User: The target is transcription elongation factor GreA from Chloroflexota.

Target sequence: MGEFRILAMAPNETFLTKEGLIQLQRELQSLKTDRRPELAAGIRKALENGGDIDNAEYDEIKNQQGIAEGRIIFLEDLLAKATIAPEIKVENSHIIGFGASITVENESGGKQKYTIVGSAESAPLENKISIESPVGSSLIGHKVGDKITIKTPSGESKLKIIKIH

Starting minibinder: SEEKEIARDAFYALIQQMINAFEQGLMSEKDIKDEARILESAFKKRPAYRPYIPKLRRILKAKNEEELLKVLKEIKKEI

The predicted pose of the binder on its target:
Amino acid sequence: MGEFRILAMAPNETFLTKEGLIQLQRELQSLKTDRRPELAAGIRKALENGGDIDNAEYDEIKNQQGIAEGRIIFLEDLLAKATIAPEIKVENSHIIGFGASITVENESGGKQKYTIVGSAESAPLENKISIESPVGSSLIGHKVGDKITIKTPSGESKLKIIKIH
Amino acid sequence: SEEKEIARDAFYALIQQMINAFEQGLMSEKDIKDEARILESAFKKRPAYRPYIPKLRRILKAKNEEELLKVLKEIKKEI
Repeated sequence: MGEFRILAMAPNETFLTKEGLIQLQRELQSLKTDRRPELAAGIRKALENGGDIDNAEYDEIKNQQGIAEGRIIFLEDLLAKATIAPEIKVENSHIIGFGASITVENESGGKQKYTIVGSAESAPLENKISIESPVGSSLIGHKVGDKITIKTPSGESKLKIIKIH
Repeated sequence: SEEKEIARDAFYALIQQMINAFEQGLMSEKDIKDEARILESAFKKRPAYRPYIPKLRRILKAKNEEELLKVLKEIKKEI
């Protein structure tokens, strides 16, 4: 805990791994060339089917458009400012570190894969969580078989570490 | 205008995603603020999004996690 203040002396810099940069660039391209036209076409079709009033199909596609457009704007600015950082490799593959991909199991038996990334690469909908997040930070330093309890704003979450990839 | 409607929908989605991720422990206060800084820079370049910059600055000024979550939910209701 006490060492993080020194590492944070250069706040607001955006750091991406080379692999992270490539993945985000691919996502942005797909959003702009595939998703955006698909949503525009879907909106036109929804209006033909039901008009503007009480049109659930239209409302859902407009919501999806909002998500896509919000992501595009974020990625365009992030990628314009990103600094490539060297990939940080964990010397001990049995211990969770920065950049690790892991599978956890919750109390209901549900399994979830997470990749621990820097703040700028965080994309919870794609299971990329920040090393600084409650879940991400709690996983650091643990190994397969460990059980951890995480305090989140919504309550307690208990996870068992199943696999490190 | 279509551009303004898209901007409203995009901002609403961004705020809802912040709330969801923060509540689930998938983003920290710092993560939320880092995203808000990126969005502020991006919005300055886009006239349809500029009205939302004051709301992003409220996020940046939140002093703790409780205040941050409260501000995010207030912003969502205002949109």

Advisor: All structures and binding effects discussed here are computed predictions, not measurements.

User: Does a candidate with Ala13Arg, Gln17His, Phe43Leu and Arg46Val bind more tightly than its parent, the starting design?

Advisor: No; predicted binding is far weaker. In the parent, Ala13 and Gln17 rest against the target's Ile67 and Leu125. Phe43 and Arg46 cover the target's Ile73, and Arg46 forms a salt bridge with its Glu76. The candidate cannot be placed reliably, and no single mutation can be blamed.

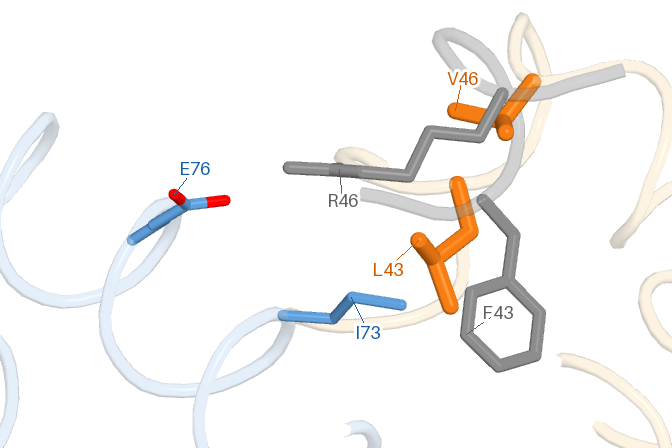
Arg46Val and Phe43Leu overlaid on the parent's pose near Ile73 and Glu76, with old side chains gray, new ones orange and target residues blue. Only one of the repeated predictions is pictured each time, with dashes for its possible hydrogen bonds; the description keeps to bonds found in a majority of the models.

User: Assuming the Ala10Leu candidate were built, would it beat the parent?

Advisor: Probably not; it is predicted to fall far short. Ala10, in the binder's first helix, sits against the target's Glu69. With leucine, no dependable binding mode emerges, suggesting there is little room here.

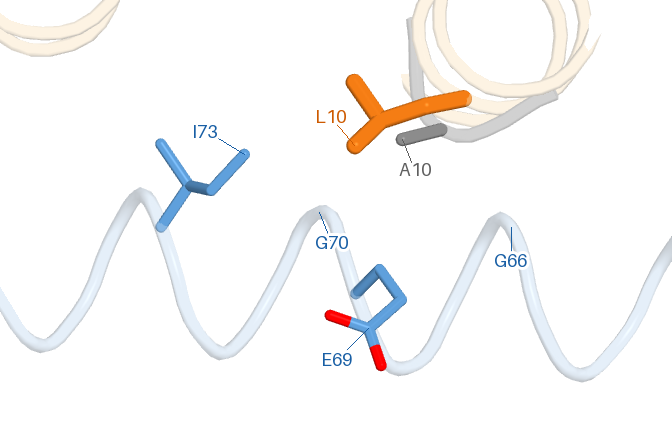
Ala10Leu beside target Gly66, Glu69, Gly70 and Ile73.

User: If the parent acquires Met27Trp, which way does binding move?

Advisor: Sharply downward, in the prediction. The binder's loop residue Met27 leans on the target's Pro124, while the candidate's placement is uncertain. A rigid indole may not fit where flexible methionine does.

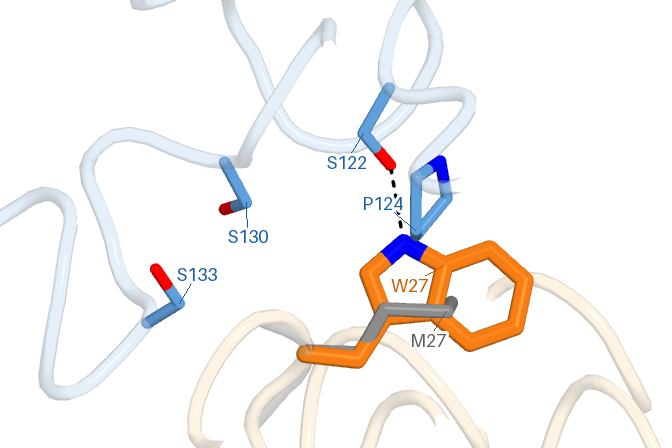
Met27Trp near target Ser122, Pro124, Ser130 and Ser133.

User: Does Ser41Glu give better affinity than the parent has?

Advisor: No, poorer predicted affinity. Ser41, in the binder's second helix, hydrogen-bonds to the target's Asp77 and Lys81. Glutamate only grazes them, perhaps because it is too long and shares the aspartate's charge.

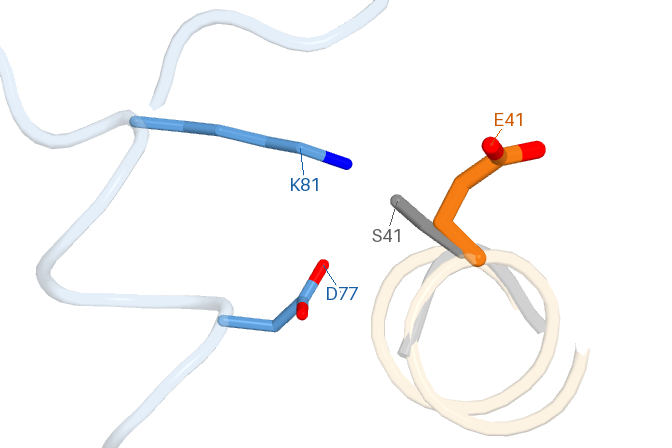
Ser41Glu beside target Asp77 and Lys81.

User: Gain, loss or no change from Glu23Lys, Gln24Lys, Asp31Glu and Ser41Lys?

Advisor: A large predicted loss. The parent's Glu23 bonds through its backbone to the target's Thr152 and Ser154, while its Gln24 makes little contact. Binder Asp31 hydrogen-bonds to target Ser119 and Ser130. The candidate has no trustworthy bound structure. Lengthening the short hydrogen-bonding side chains at 31 and 41 could be responsible, but the effects are not separated.

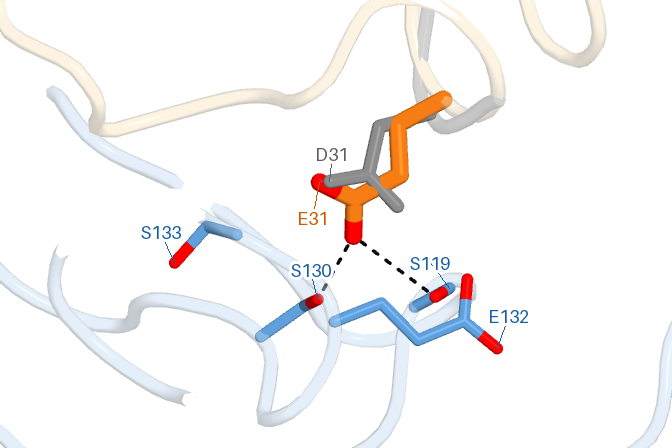
Asp31Glu among target Ser119, Ser130, Glu132 and Ser133.

User: Does the Ile75Val candidate bind more tightly than the parent?

Advisor: Yes, it is predicted to bind more tightly, and it becomes the parent. Position 75 lies in the binder's fourth helix, where neither residue keeps in contact with the target, so the contacts do not explain the gain.

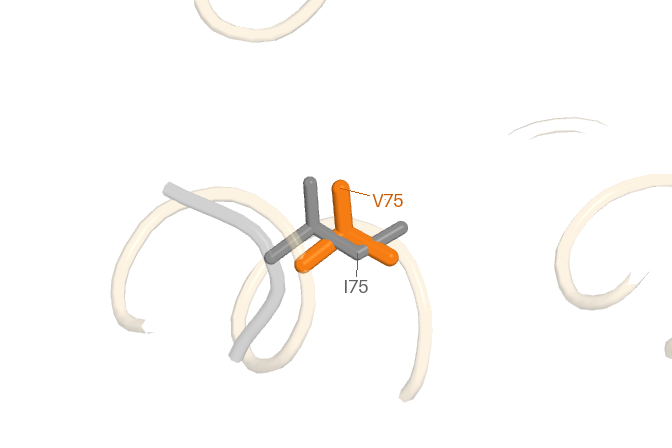
Ile75Val, with no target residue near enough to draw.

User: If built, would an Ala42Leu candidate outdo this parent?

Advisor: Probably not; it is expected to do far worse. Ala42, in the binder's second helix, lies against the target's Asp77, and leucine leaves the modelled complex uncertain. As at binder position 10, crowding is a plausible cause.

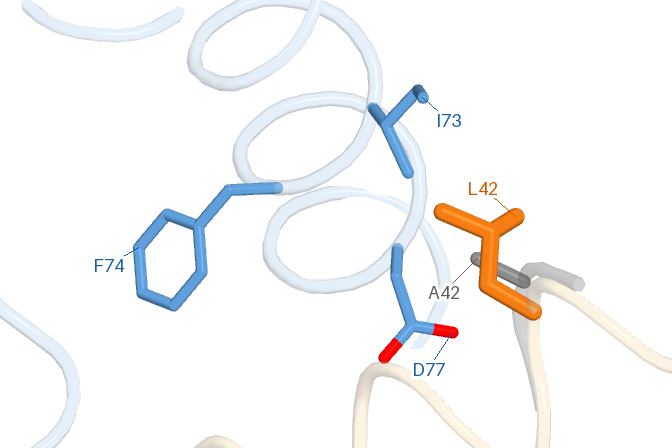
Ala42Leu near target Ile73, Phe74 and Asp77.

User: Suppose the parent acquires Glu23Ser. Where does binding go?

Advisor: Probably nowhere; the prediction stays about flat, and the parent is kept. Both residues, at the end of the binder's first helix, bond to the target's Thr152 and Ser154 through backbone atoms, which probably explains the tolerance.

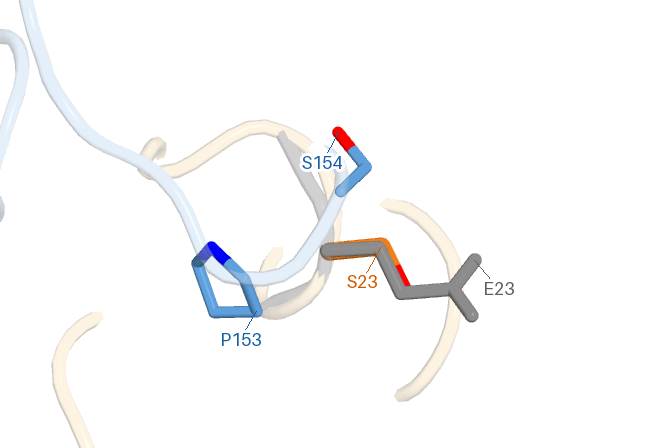
Glu23Ser beside target Pro153 and Ser154.

User: Does Asp9Ala improve on the parent's affinity?

Advisor: No, computed affinity is poorer. Asp9, in the binder's first helix, forms a salt bridge with the target's Lys62. Alanine merely brushes that lysine and nearby Gly66, and the binder's Glu5 loses its own bridge to Lys62. Charge pairing appears to help secure this helix.

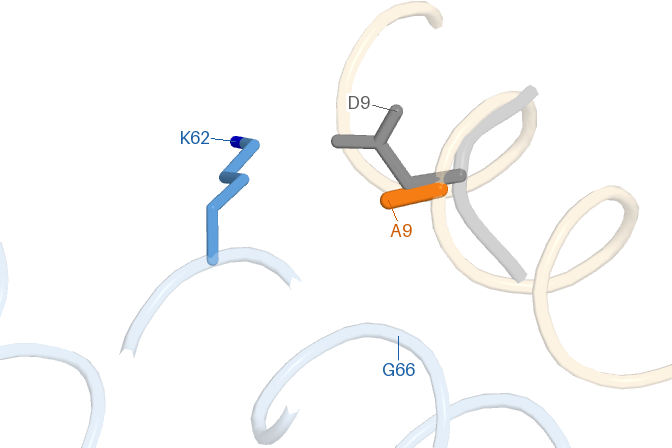
Asp9Ala near target Lys62 and Gly66.

User: Gain, loss or no change from Glu5Leu, Ile6Glu, Glu23Gln and Lys30Arg?

Advisor: A large loss, as modelled. Binder Gln23 keeps the backbone bonds, and Arg30 preserves the salt bridge to target Glu132. However, binder positions 5 and 6 let go of target Lys62 and Glu69, while the binder's Ala10 and Ile38 lose target Glu69 and Leu78, respectively. That points toward the mutations at 5 and 6, though neither is tested alone.

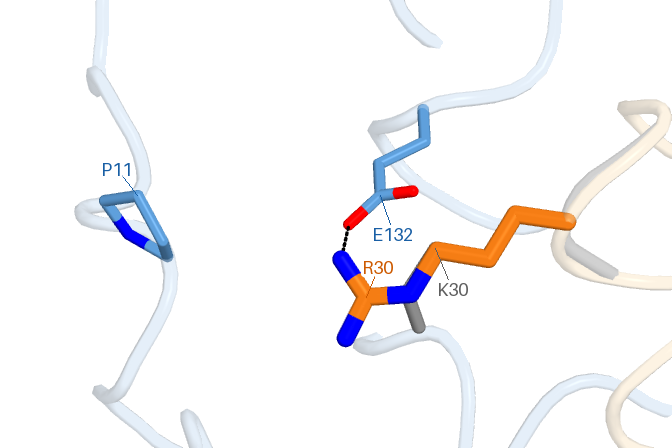
Lys30Arg near target Pro11 and Glu132, with the parent overlaid on the candidate's pose.

User: Does the Glu35Met candidate hold the target more tightly than the parent?

Advisor: Yes, predicted binding is tighter, and the mutation joins Ile75Val in the parent. Both side chains reach from the binder's second helix to the target's Phe74. Nonpolar methionine probably suits that aromatic ring better than a carboxylate, which is costly to shield from water.

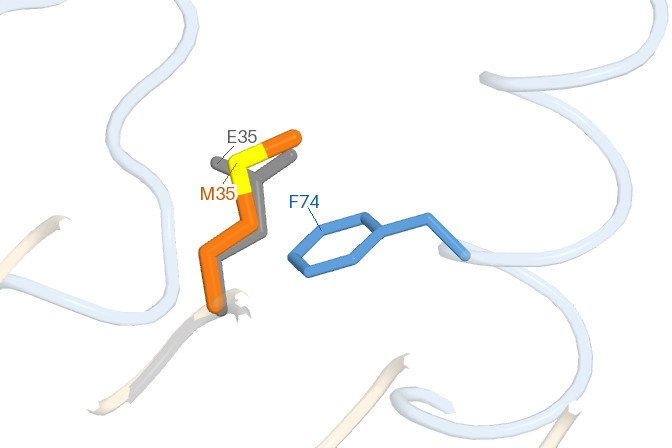
Glu35Met against target Phe74.

User: Would a Leu14Phe candidate, once built, beat the parent?

Advisor: Probably not; they are predicted to be about even, so leucine stays. Either residue in the binder's first helix covers the target's Gly70, whose lack of a side chain may leave room for a ring. The binder's Ala10, Ala13 and Ile38 lose contact with target Glu69, Gly66 and Leu78, at no clear net cost.

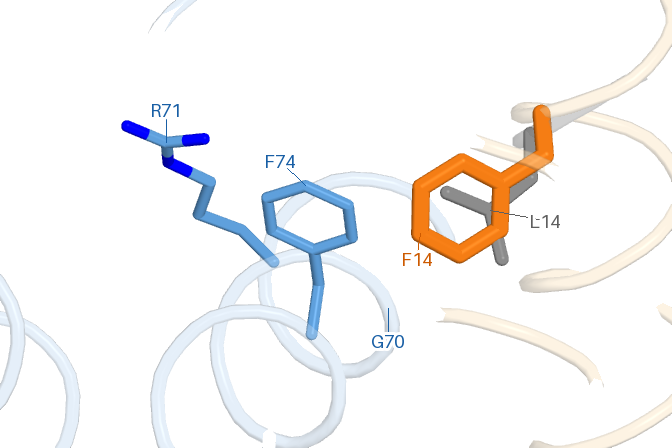
Leu14Phe near target Gly70, Arg71 and Phe74.

User: If the parent takes on Glu23Lys, Asp34Gln, Arg37Trp and Glu66Lys, which way does binding move?

Advisor: Upward, by prediction, and all four mutations carry forward. In the binder's second helix, Gln34 keeps aspartate's hydrogen bond to target Ser119, adds one to the target's Glu13 backbone, and nestles against Ser119 and Ala120. Where Arg37 hardly reaches target Asn12, tryptophan's broad ring lies against it and target Lys81.

Binder Lys23 retains the backbone bonds, and binder position 66 has no lasting target contact before or after. The added contacts make 34 and 37 plausible contributors, but no candidate isolates them.

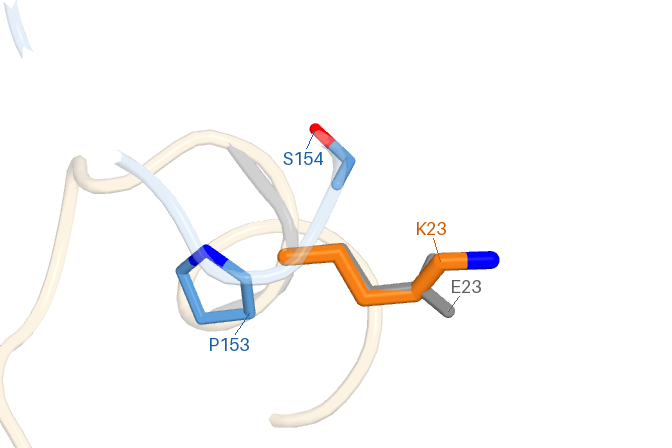
Glu23Lys beside target Pro153 and Ser154.

User: Do Glu5Asp, Leu14Glu, Lys33His and Leu39Ala give better affinity than the parent has?

Advisor: No, far poorer predicted affinity. The parent's Glu5 and Lys33 only skim the target, but its Leu14 and Leu39 sit against target Gly70 and Phe74. None of the replacements holds a steady contact, and the binder's Ala10, Ala13 and Gln34 lose packing too. Removing the two hydrophobic leucines is a likely, though unproven, cause.

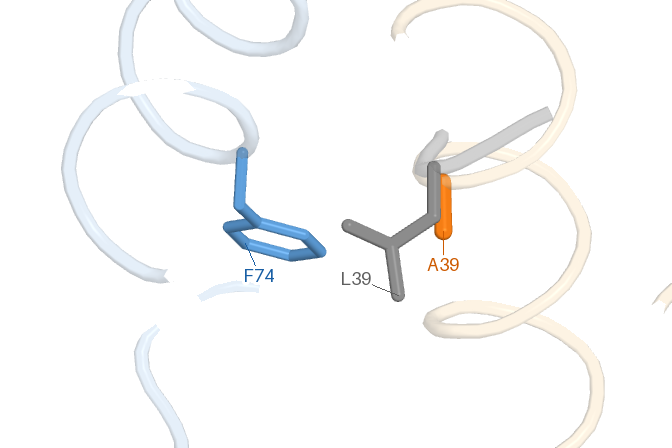
Leu39Ala near target Phe74.

User: Gain, loss or no change from Asp31Tyr?

Advisor: A large computed loss. Asp31, in the binder's second helix, hydrogen-bonds to target Ser119 and Ser130. Tyrosine instead bonds to the Ser119 backbone and presses against Ser119 and Ser122. Although binder Trp37 gains contact with target Pro11, binder Lys30 stops packing against target Glu132, and binder Gln34 loses its Ser119 bond and Ala120 contact. The bulky ring seems to disrupt a closely fitted polar network.

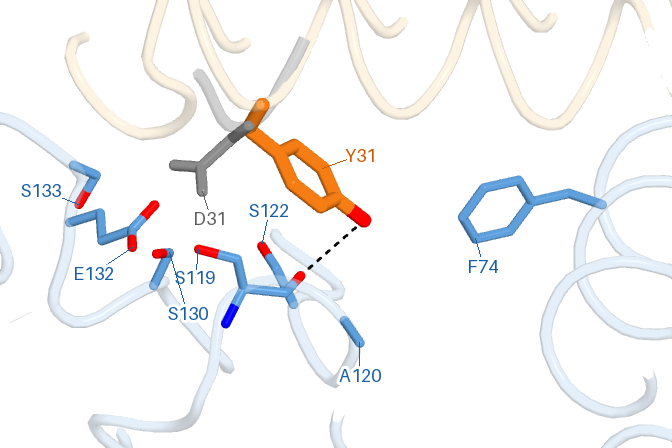
Asp31Tyr among target Phe74, Ser119, Ala120, Ser122, Ser130, Glu132 and Ser133.

User: Which design is best overall, and what does this target want from a binder?

Advisor: The best carries Glu23Lys, Asp34Gln, Glu35Met, Arg37Trp, Glu66Lys and Ile75Val. It is predicted to bind far better than the start, with a confidently modelled interface.

Final sequence: SEEKEIARDAFYALIQQMINAFKQGLMSEKDIKQMAWILESAFKKRPAYRPYIPKLRRILKAKNEKELLKVLKEVKKEI

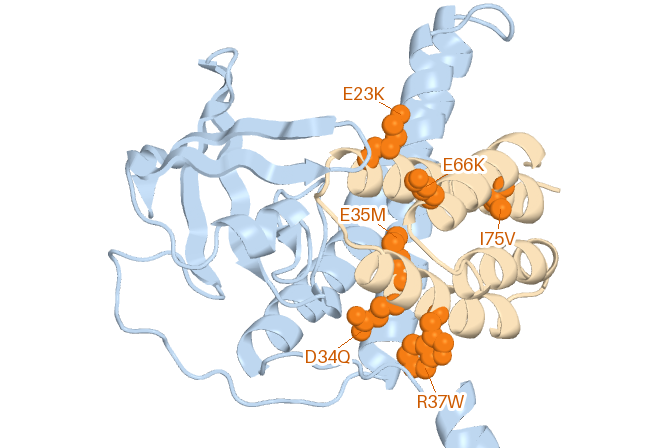
The final complex, with the target pale blue, the binder pale orange and mutated side chains as orange spheres.

The predictions favor nonpolar coverage of the target helix bearing Gly70, Ile73 and Phe74, supplied by the binder's Leu14, Met35, Ile38, Leu39 and Phe43. In the binder's loop, Leu26 and Met27 meet the patch around target Pro124.

Around this core, they favor an acid at binder position 9 facing target Lys62, and short hydrogen-bonding residues at 31 and 41. The binder's Lys30, Lys45 and Arg46 pair with target Glu132, Asp77 and Glu76. Binder Gln34 and Trp37 widen the interface, though their support comes from a combined change, and position 23 tolerates different side chains, apparently because its backbone does the bonding.

The predictions argue against extra bulk at binder positions 10, 27, 31 and 42, glutamate at 41, removing the charge at 9 and, less certainly, giving up hydrophobic contact at 6, 14 and 39.